# A nanobody against a DUF6129 protein

Our target was a DUF6129 domain-containing protein from Gammaproteobacteria, possibly just one domain of it. The binding site combined a helix near the N-terminus with a strand and its flanking loops.

Target sequence: MIAQEELEQVASHVTTHGLSEQVITELKSKFPGKHFTWCMEDDIHTGKPVYQAEAFSIYVVNSKEHCSVLTNDLDSASGYVLAETVVD

Starting nanobody, numbered sequentially along the chain: QVQLVESGGGLVQAGGSLRLSCAASGRTSSLLVMGWFRQAPGKEREFVAAILWGTGTTYYADSVKGRFTISRDNAKNTVYLQMNSLKPEDTAVYYCAATEVLTETYTVETFEYWGQGTQVTVSS

Structure prediction before any mutation:
């Protein structure tokens, strides 16, 4: 379960500090029990973000037994995918 | 699906006040932002105000800051727009809008669900 307040805090942190391994480490520390994955936006082929900004997007996942599935239901979500926007 | 129904529009004199309501129904649990847009005759639909459902953070267009207040009632799945110090240039159809996507910039393209609109007419 991801509260909307948590999602907003994650989005604010990435907006302020950018995406980097350091920022991923900080987010894992702030929200222990949530998974964080960092990728490029073009690695995501299907799905809808829960947060959309110019430099990045956030997707959420539900981890079921042996896989993670993108979802838009925050109540069932257990992790984040932080996707860097491809700059033209 | 999500349905949005606006109410509270009408005719009011300049300097007056009006309160709009927008009730959301259907599959509302994934909504993250609700807001208001308006469209005057011959103009494009423009942003008025938005409220983030979880935190209550609000955003306003510069033209309405200090005069309009957006608020929410989570128990009723309803947002309100309190419009004070109304001017003739506030005359428009006011649309409620909602989205499942948070963003930094709120435009017509960022909102997924729309109400049918309610007319607000401000006479001089």
């Amino acid at each position: 379960m991801i509260a909307q307040e948590e999602l907003e805090q994650v989005a604010s942190h990435v907006t302020t500090h950018g995406l980097s391994e350091q920022v991923i480490t900080e987010l894992k520390s702030k929200f222990p029990g949530k998974h964080f994955t960092w990728c490029m936006e073009d690695d995501i082929h299907t799905g809808k973000p829960v947060y959309q900004a110019e430099a990045f997007s956030i997707y959420v996942v539900n981890s079921k037994e042996h896989c993670s599935v993108l979802t838009n239901d925050l109540d069932s979500a257990s992790g984040y995918v932080l996707a860097e926007t491809v700059v033209d | 699906q999500v349905q949005l129904v606006e109410s509270g529009g009408g005719l009011v004199q300049a300097g007056g006040s009006l309160r709009l309501s927008c009730a959301a129904s259907g599959r509302t649990s994934s909504l993250l932002v609700m807001g208001w847009f308006r469209q005057a005759p011959g103009k494009e639909r423009e942003f008025v105000a938005a409220i983030l459902w979880g935190t209550g953070t609000t955003y306003y267009a510069d033209s309405v800051k200090g005069r309009f207040t957006i608020s929410r009632d989570n128990a009723k799945n309803t947002v309100y727009l309190q419009m004070n110090s109304l001017k003739p240039e506030d005359t428009a159809v006011y649309y409620c809008a909602a989205t499942e996507v948070l963003t930094e910039t709120y435009t017509v393209e960022t909102f997924e669900y729309w109400g049918q609109g309610t007319q607000v007419t401000v006479s001089s």

Every structure and outcome here was computed rather than measured.

At the start, the binder's CDR1 and CDR2 met the target's helix at Gln4, Glu5 and Glu8. CDR3 ran along the target's strand, Val50 to Gln52, and formed salt bridges with its Lys48. Each mutant was built on the best design so far, which we will call the working design.

## W53A + G54Y + E112D

With W53A + G54Y + E112D, the binder was predicted to hold the target far less firmly. In CDR2, Trp53 had grazed the target's Gln4 and the Gly54 backbone had hydrogen-bonded to it, while Glu112 in CDR3 had paired with the target's Lys48. No reliable pose emerged, so we could not separate the effects.

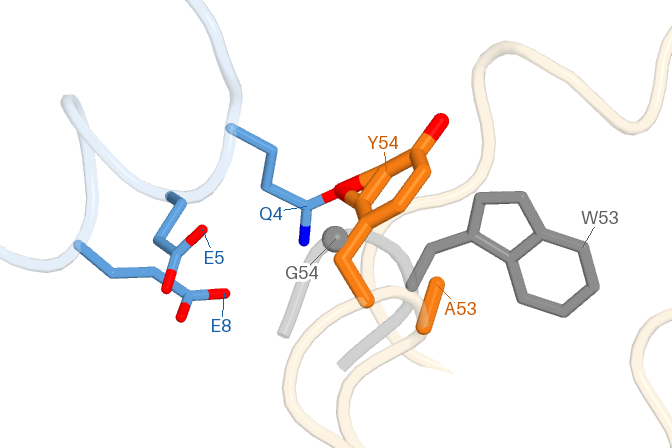
G54Y and W53A near the target's Gln4, Glu5 and Glu8, with old side chains gray, new ones orange and target residues blue. Only one of the repeated predictions is pictured each time, with dashes for its possible hydrogen bonds; a bond that most other predictions lack is treated as absent in the text.

## W53L + G54F + E112D

Versus the working design, W53L + G54F + E112D was predicted to be a much weaker binder. The same positions changed, and again the pose was uncertain. Both mutants replaced Gly54 with an aromatic residue, which may have crowded the target's helix.

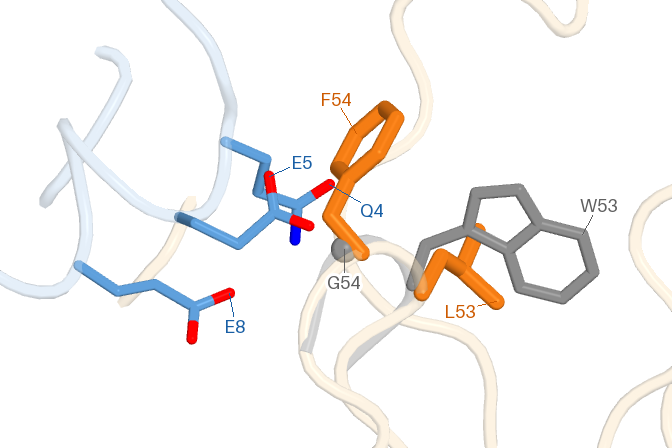
G54F and W53L, laid onto the earlier pose, near the target's Gln4, Glu5 and Glu8.

## W53L + V101I + T103Y

Mutant W53L + V101I + T103Y was classed as affinity-enhancing in the predictions and became the working design. Leu53 still only brushed the target's Gln4, and in CDR3, Ile101 kept valine's packing against the target's Lys48 and Tyr51. Tyr103 traded threonine's hydrogen bond to the target's Gln52 backbone for packing against that residue. Larger CDR3 side chains may have covered the strand better, even as the binder's Leu32 lost its hydrogen bond to Gln4, but no substitution could be credited alone.

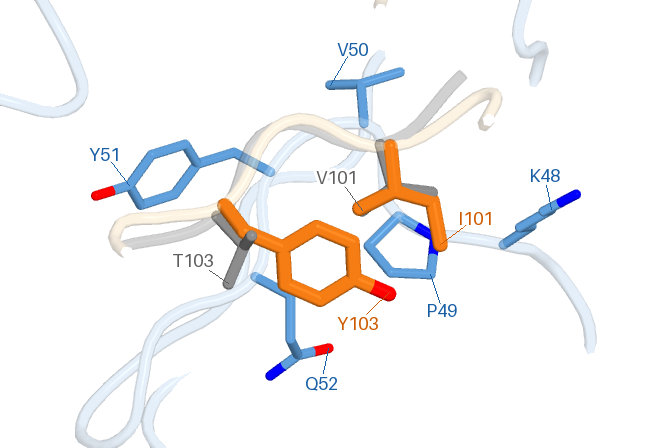
V101I and T103Y beside the target's Lys48 through Gln52.

## T55S + L102V + Y103L

Upon T55S + L102V + Y103L, the modelled complex formed far less readily, with no dependable pose. Thr55 in CDR2 had rested on the target's Glu5, and Tyr103 on its Gln52. Leu102 in CDR3 had packed against the target's Leu7 and Tyr51 while pairing backbones with its Val50 and Gln52. Every replacement was smaller, so lost packing was a plausible cause.

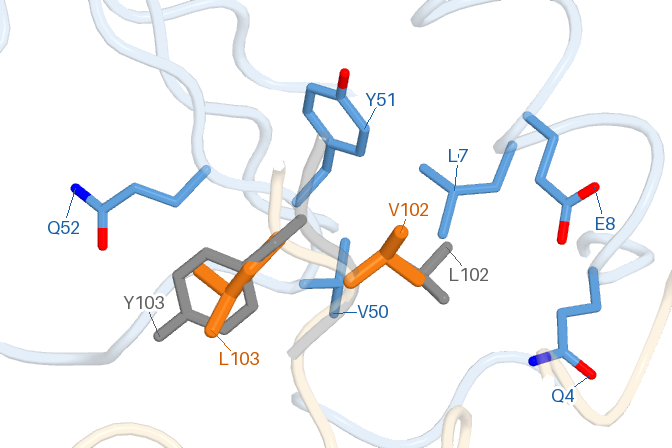
L102V and Y103L near the target's Leu7 and Val50 through Gln52.

## E104Y

With E104Y alone, the binder's predicted hold on the target was far weaker. Glu104 in CDR3 had lain against the target's Ala53, whereas the tyrosine mutant could not be placed reliably. Perhaps this spot suited a flexible, charged side chain better than a bulky ring.

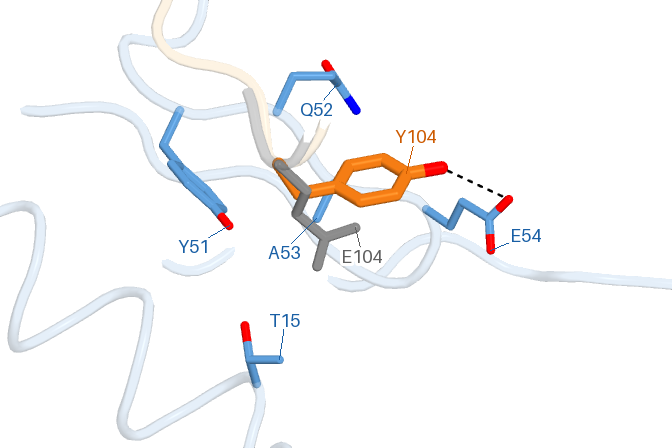
E104Y near the target's Gln52, Ala53 and Glu54.

## G54S + Y103F

Against the working design, G54S + Y103F was expected to bind much more weakly. Gly54 had hydrogen-bonded to the target's Gln4 and Tyr103 had packed on its Gln52, but the mutant had no convincing pose. The loop may have needed glycine's backbone freedom, although losing the tyrosine hydroxyl could also have mattered.

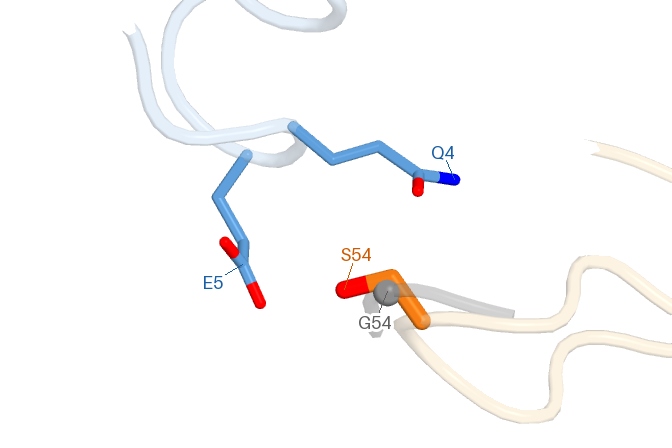
G54S near the target's Gln4 and Glu5.

## G54E + L102D + Y103F

The predictions marked G54E + L102D + Y103F as strongly affinity-lowering, and no trustworthy pose remained. Besides altering the binder's Tyr103, this mutant introduced negative charge near the target's acidic helix and where leucine had met the target's Leu7 and Tyr51. Repulsion and the cost of burying a charge were both plausible explanations.

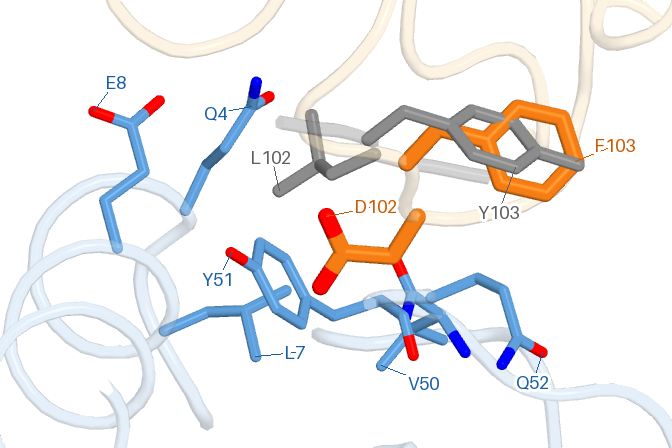
L102D and Y103F, laid onto the earlier pose, near the target's Leu7, Tyr51 and Gln52.

## E100D + E112D

Upon E100D + E112D, the complex was predicted to form more readily, and we carried both CDR3 substitutions forward. Each glutamate had paired with the target's Lys48. Asp100 kept its salt bridge, while Asp112 made no lasting contact. The binder's Glu104 also gained a hydrogen bond to the target's Glu54 backbone, so the shorter acids may have let the loop settle more favorably.

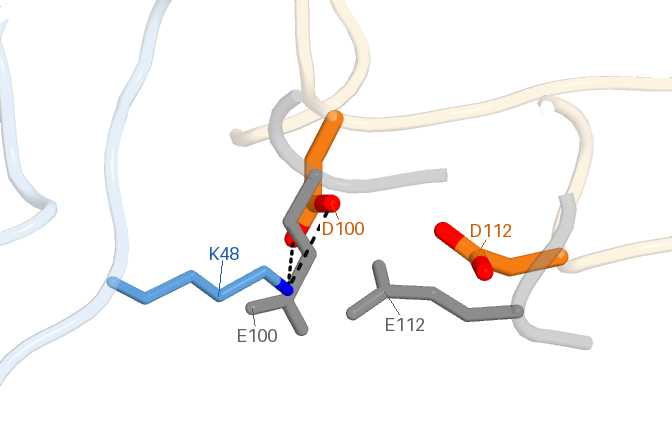
E100D and E112D with the target's Lys48.

## L52P + L53Y + E104S

With L52P + L53Y + E104S, the modelled binder held on far less firmly, and its position was unresolved. In CDR2, Leu52 had packed against the target's Glu8, and Leu53 had skimmed the helix. Proline may have distorted that loop, while serine may have forfeited Glu104's contacts with the target's Ala53 and Glu54.

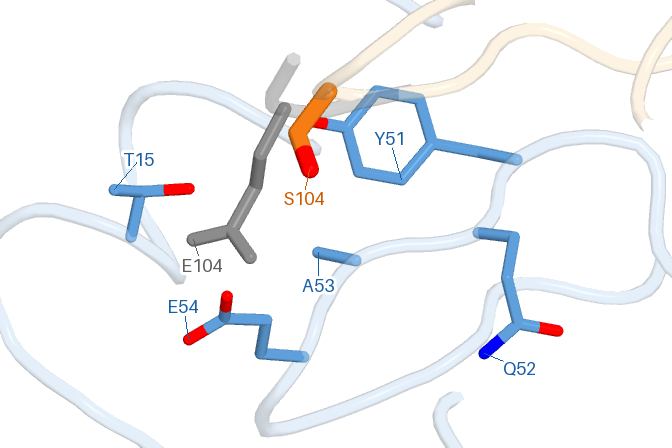
E104S near the target's Gln52, Ala53 and Glu54.

## L52Y

Compared with the working design, L52Y was predicted to be a far weaker binder. Tyrosine packed against the target's Glu8 as leucine had, but the binder's Leu102 lost touch with that residue. The ring may have crowded its neighbors, though the contacts hardly explained so large a drop.

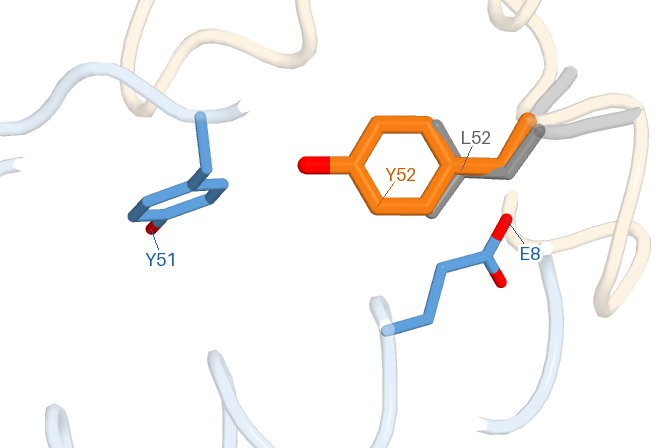
L52Y near the target's Glu8 and Tyr51.

## L102I

Mutant L102I came out as affinity-lowering in the calculations. Isoleucine preserved the backbone pairing with the target's strand and the packing on its Glu8 and Tyr51, but no longer reached its Leu7. Because these side chains are isomers, shape was the likely issue: leucine branches farther from the backbone.

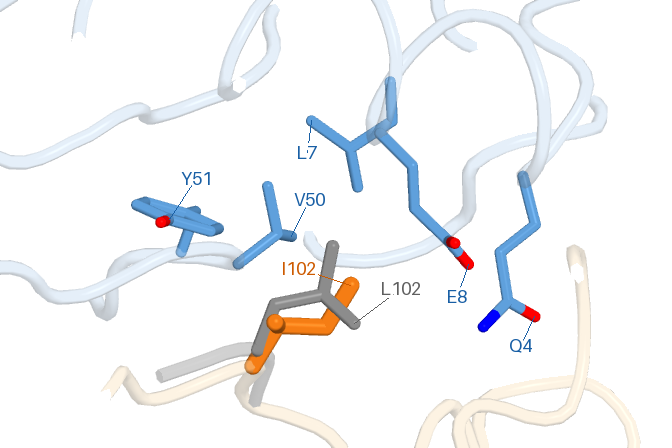
L102I near the target's Leu7, Glu8, Val50 and Tyr51.

## L53F

Upon L53F, the modelled complex formed more readily, giving us a new working design. Like leucine, phenylalanine only grazed the target's Gln4 and Glu8, and the binder's Leu102 lost its packing on Glu8. The contacts did not explain the gain; the ring may have supported CDR2 itself.

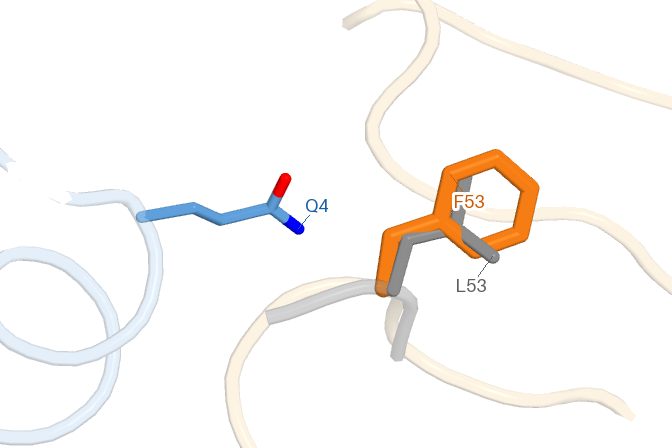
L53F near the target's Gln4.

## F53A + D100E

With F53A + D100E, the binder was expected to grip far less firmly. Ala53 still skimmed the target's helix, Glu100 kept the salt bridge to its Lys48, and the binder's Leu102 regained contact with its Glu8. These contacts left the loss unexplained, although both substitutions removed residues from earlier improvements.

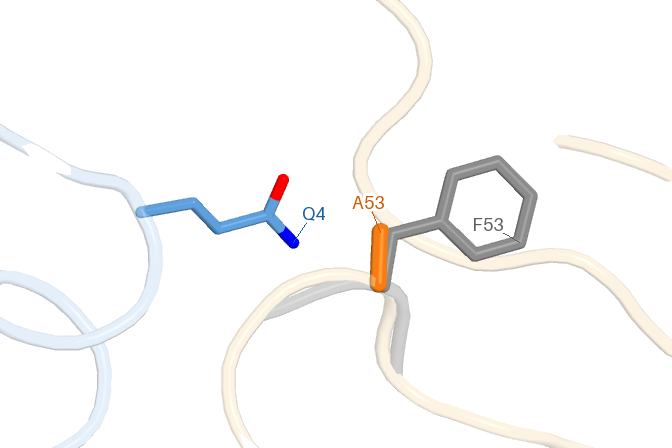
F53A near the target's Gln4.

## T55V + I101L + Y103N

Next to the working design, T55V + I101L + Y103N was a much weaker binder in the models. Val55 kept a backbone hydrogen bond to the target's Glu8, but lost threonine's side-chain bond there and its packing on Glu5 and Glu8. Leu101 shifted from the target's Lys48 to its Pro49 through Gln52, while Asn103 stayed against Gln52. Removing a hydroxyl beside an acidic helix may have hurt, but that change was not isolated.

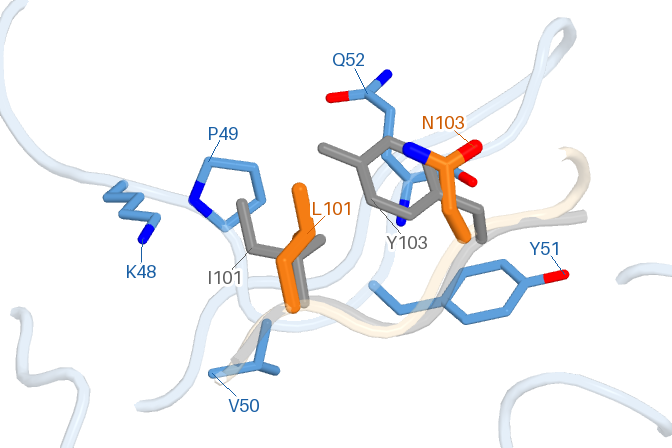
I101L and Y103N beside the target's Lys48 through Gln52.

## L52V + I101Q + E104V

Mutant L52V + I101Q + E104V was computed to be sharply affinity-lowering and yielded no credible pose. Leu52 and Ile101 had packed against the target's Glu8 and Lys48, respectively. Glu104 had rested on the target's Ala53 and hydrogen-bonded to the backbone of its Gln52 and Glu54. Valine has no polar side chain to offer there, but any of these substitutions could have contributed.

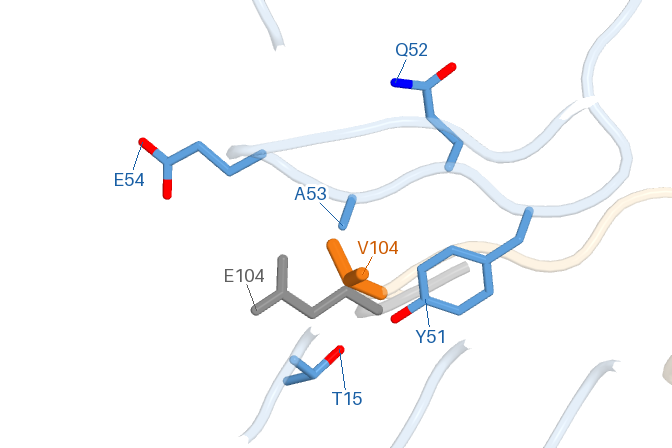
E104V, laid onto the earlier pose, near the target's Gln52, Ala53 and Glu54.

## D100E + L102A

Upon D100E + L102A, the complex was predicted to form far less readily. Glu100 lost the salt bridge to the target's Lys48. Ala102 retained the backbone pairing and touched the target's Tyr51, but fell short of its Leu7. Strand pairing alone was apparently insufficient.

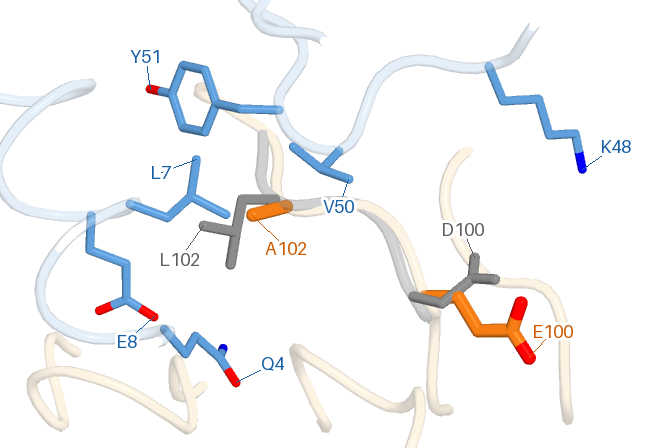
L102A and D100E near the target's Leu7, Lys48 and Tyr51.

## What this target wants from a binder

The best design carried W53F + E100D + V101I + T103Y + E112D. It was predicted to bind far better than the starting nanobody, with a confidently modelled interface.

Final sequence: QVQLVESGGGLVQAGGSLRLSCAASGRTSSLLVMGWFRQAPGKEREFVAAILFGTGTTYYADSVKGRFTISRDNAKNTVYLQMNSLKPEDTAVYYCAATDILYETYTVETFDYWGQGTQVTVSS

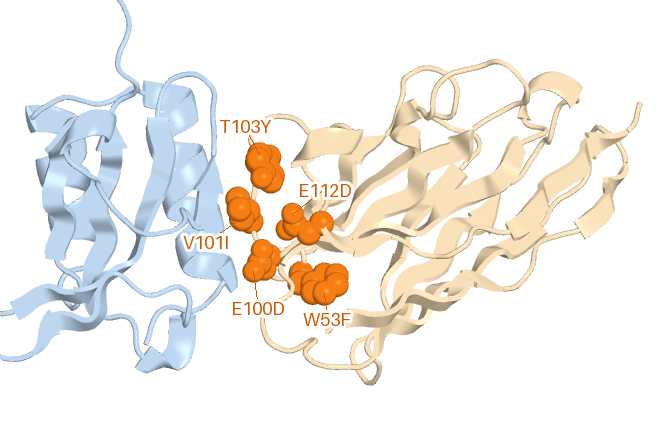
The final complex, with the target pale blue, the binder pale orange and side chains that differ from the start as orange spheres.

The predictions favored a CDR3 that paired with the target's strand through the backbone of the binder's Leu102 and Glu104. Leucine at 102 reached the target's Leu7 and Tyr51, and glutamate at 104 met its Ala53 and Glu54. They also favored Asp100 and Ile101 against the target's Lys48 and Tyr103 against its Gln52, although these arrived only in combinations.

Along the target's helix, the favored binder kept Leu32 against Gln4, with Leu52, a flexible Gly54 and a hydroxyl-bearing Thr55 around Glu8. Phenylalanine outperformed leucine at the binder's position 53, despite little direct contact.

The clearest things to avoid in the binder, according to single substitutions, were tyrosine at 52 or 104 and isoleucine at 102. Replacing Gly54, or making position 102 smaller or charged, was also disfavored in every prediction, though always alongside other changes.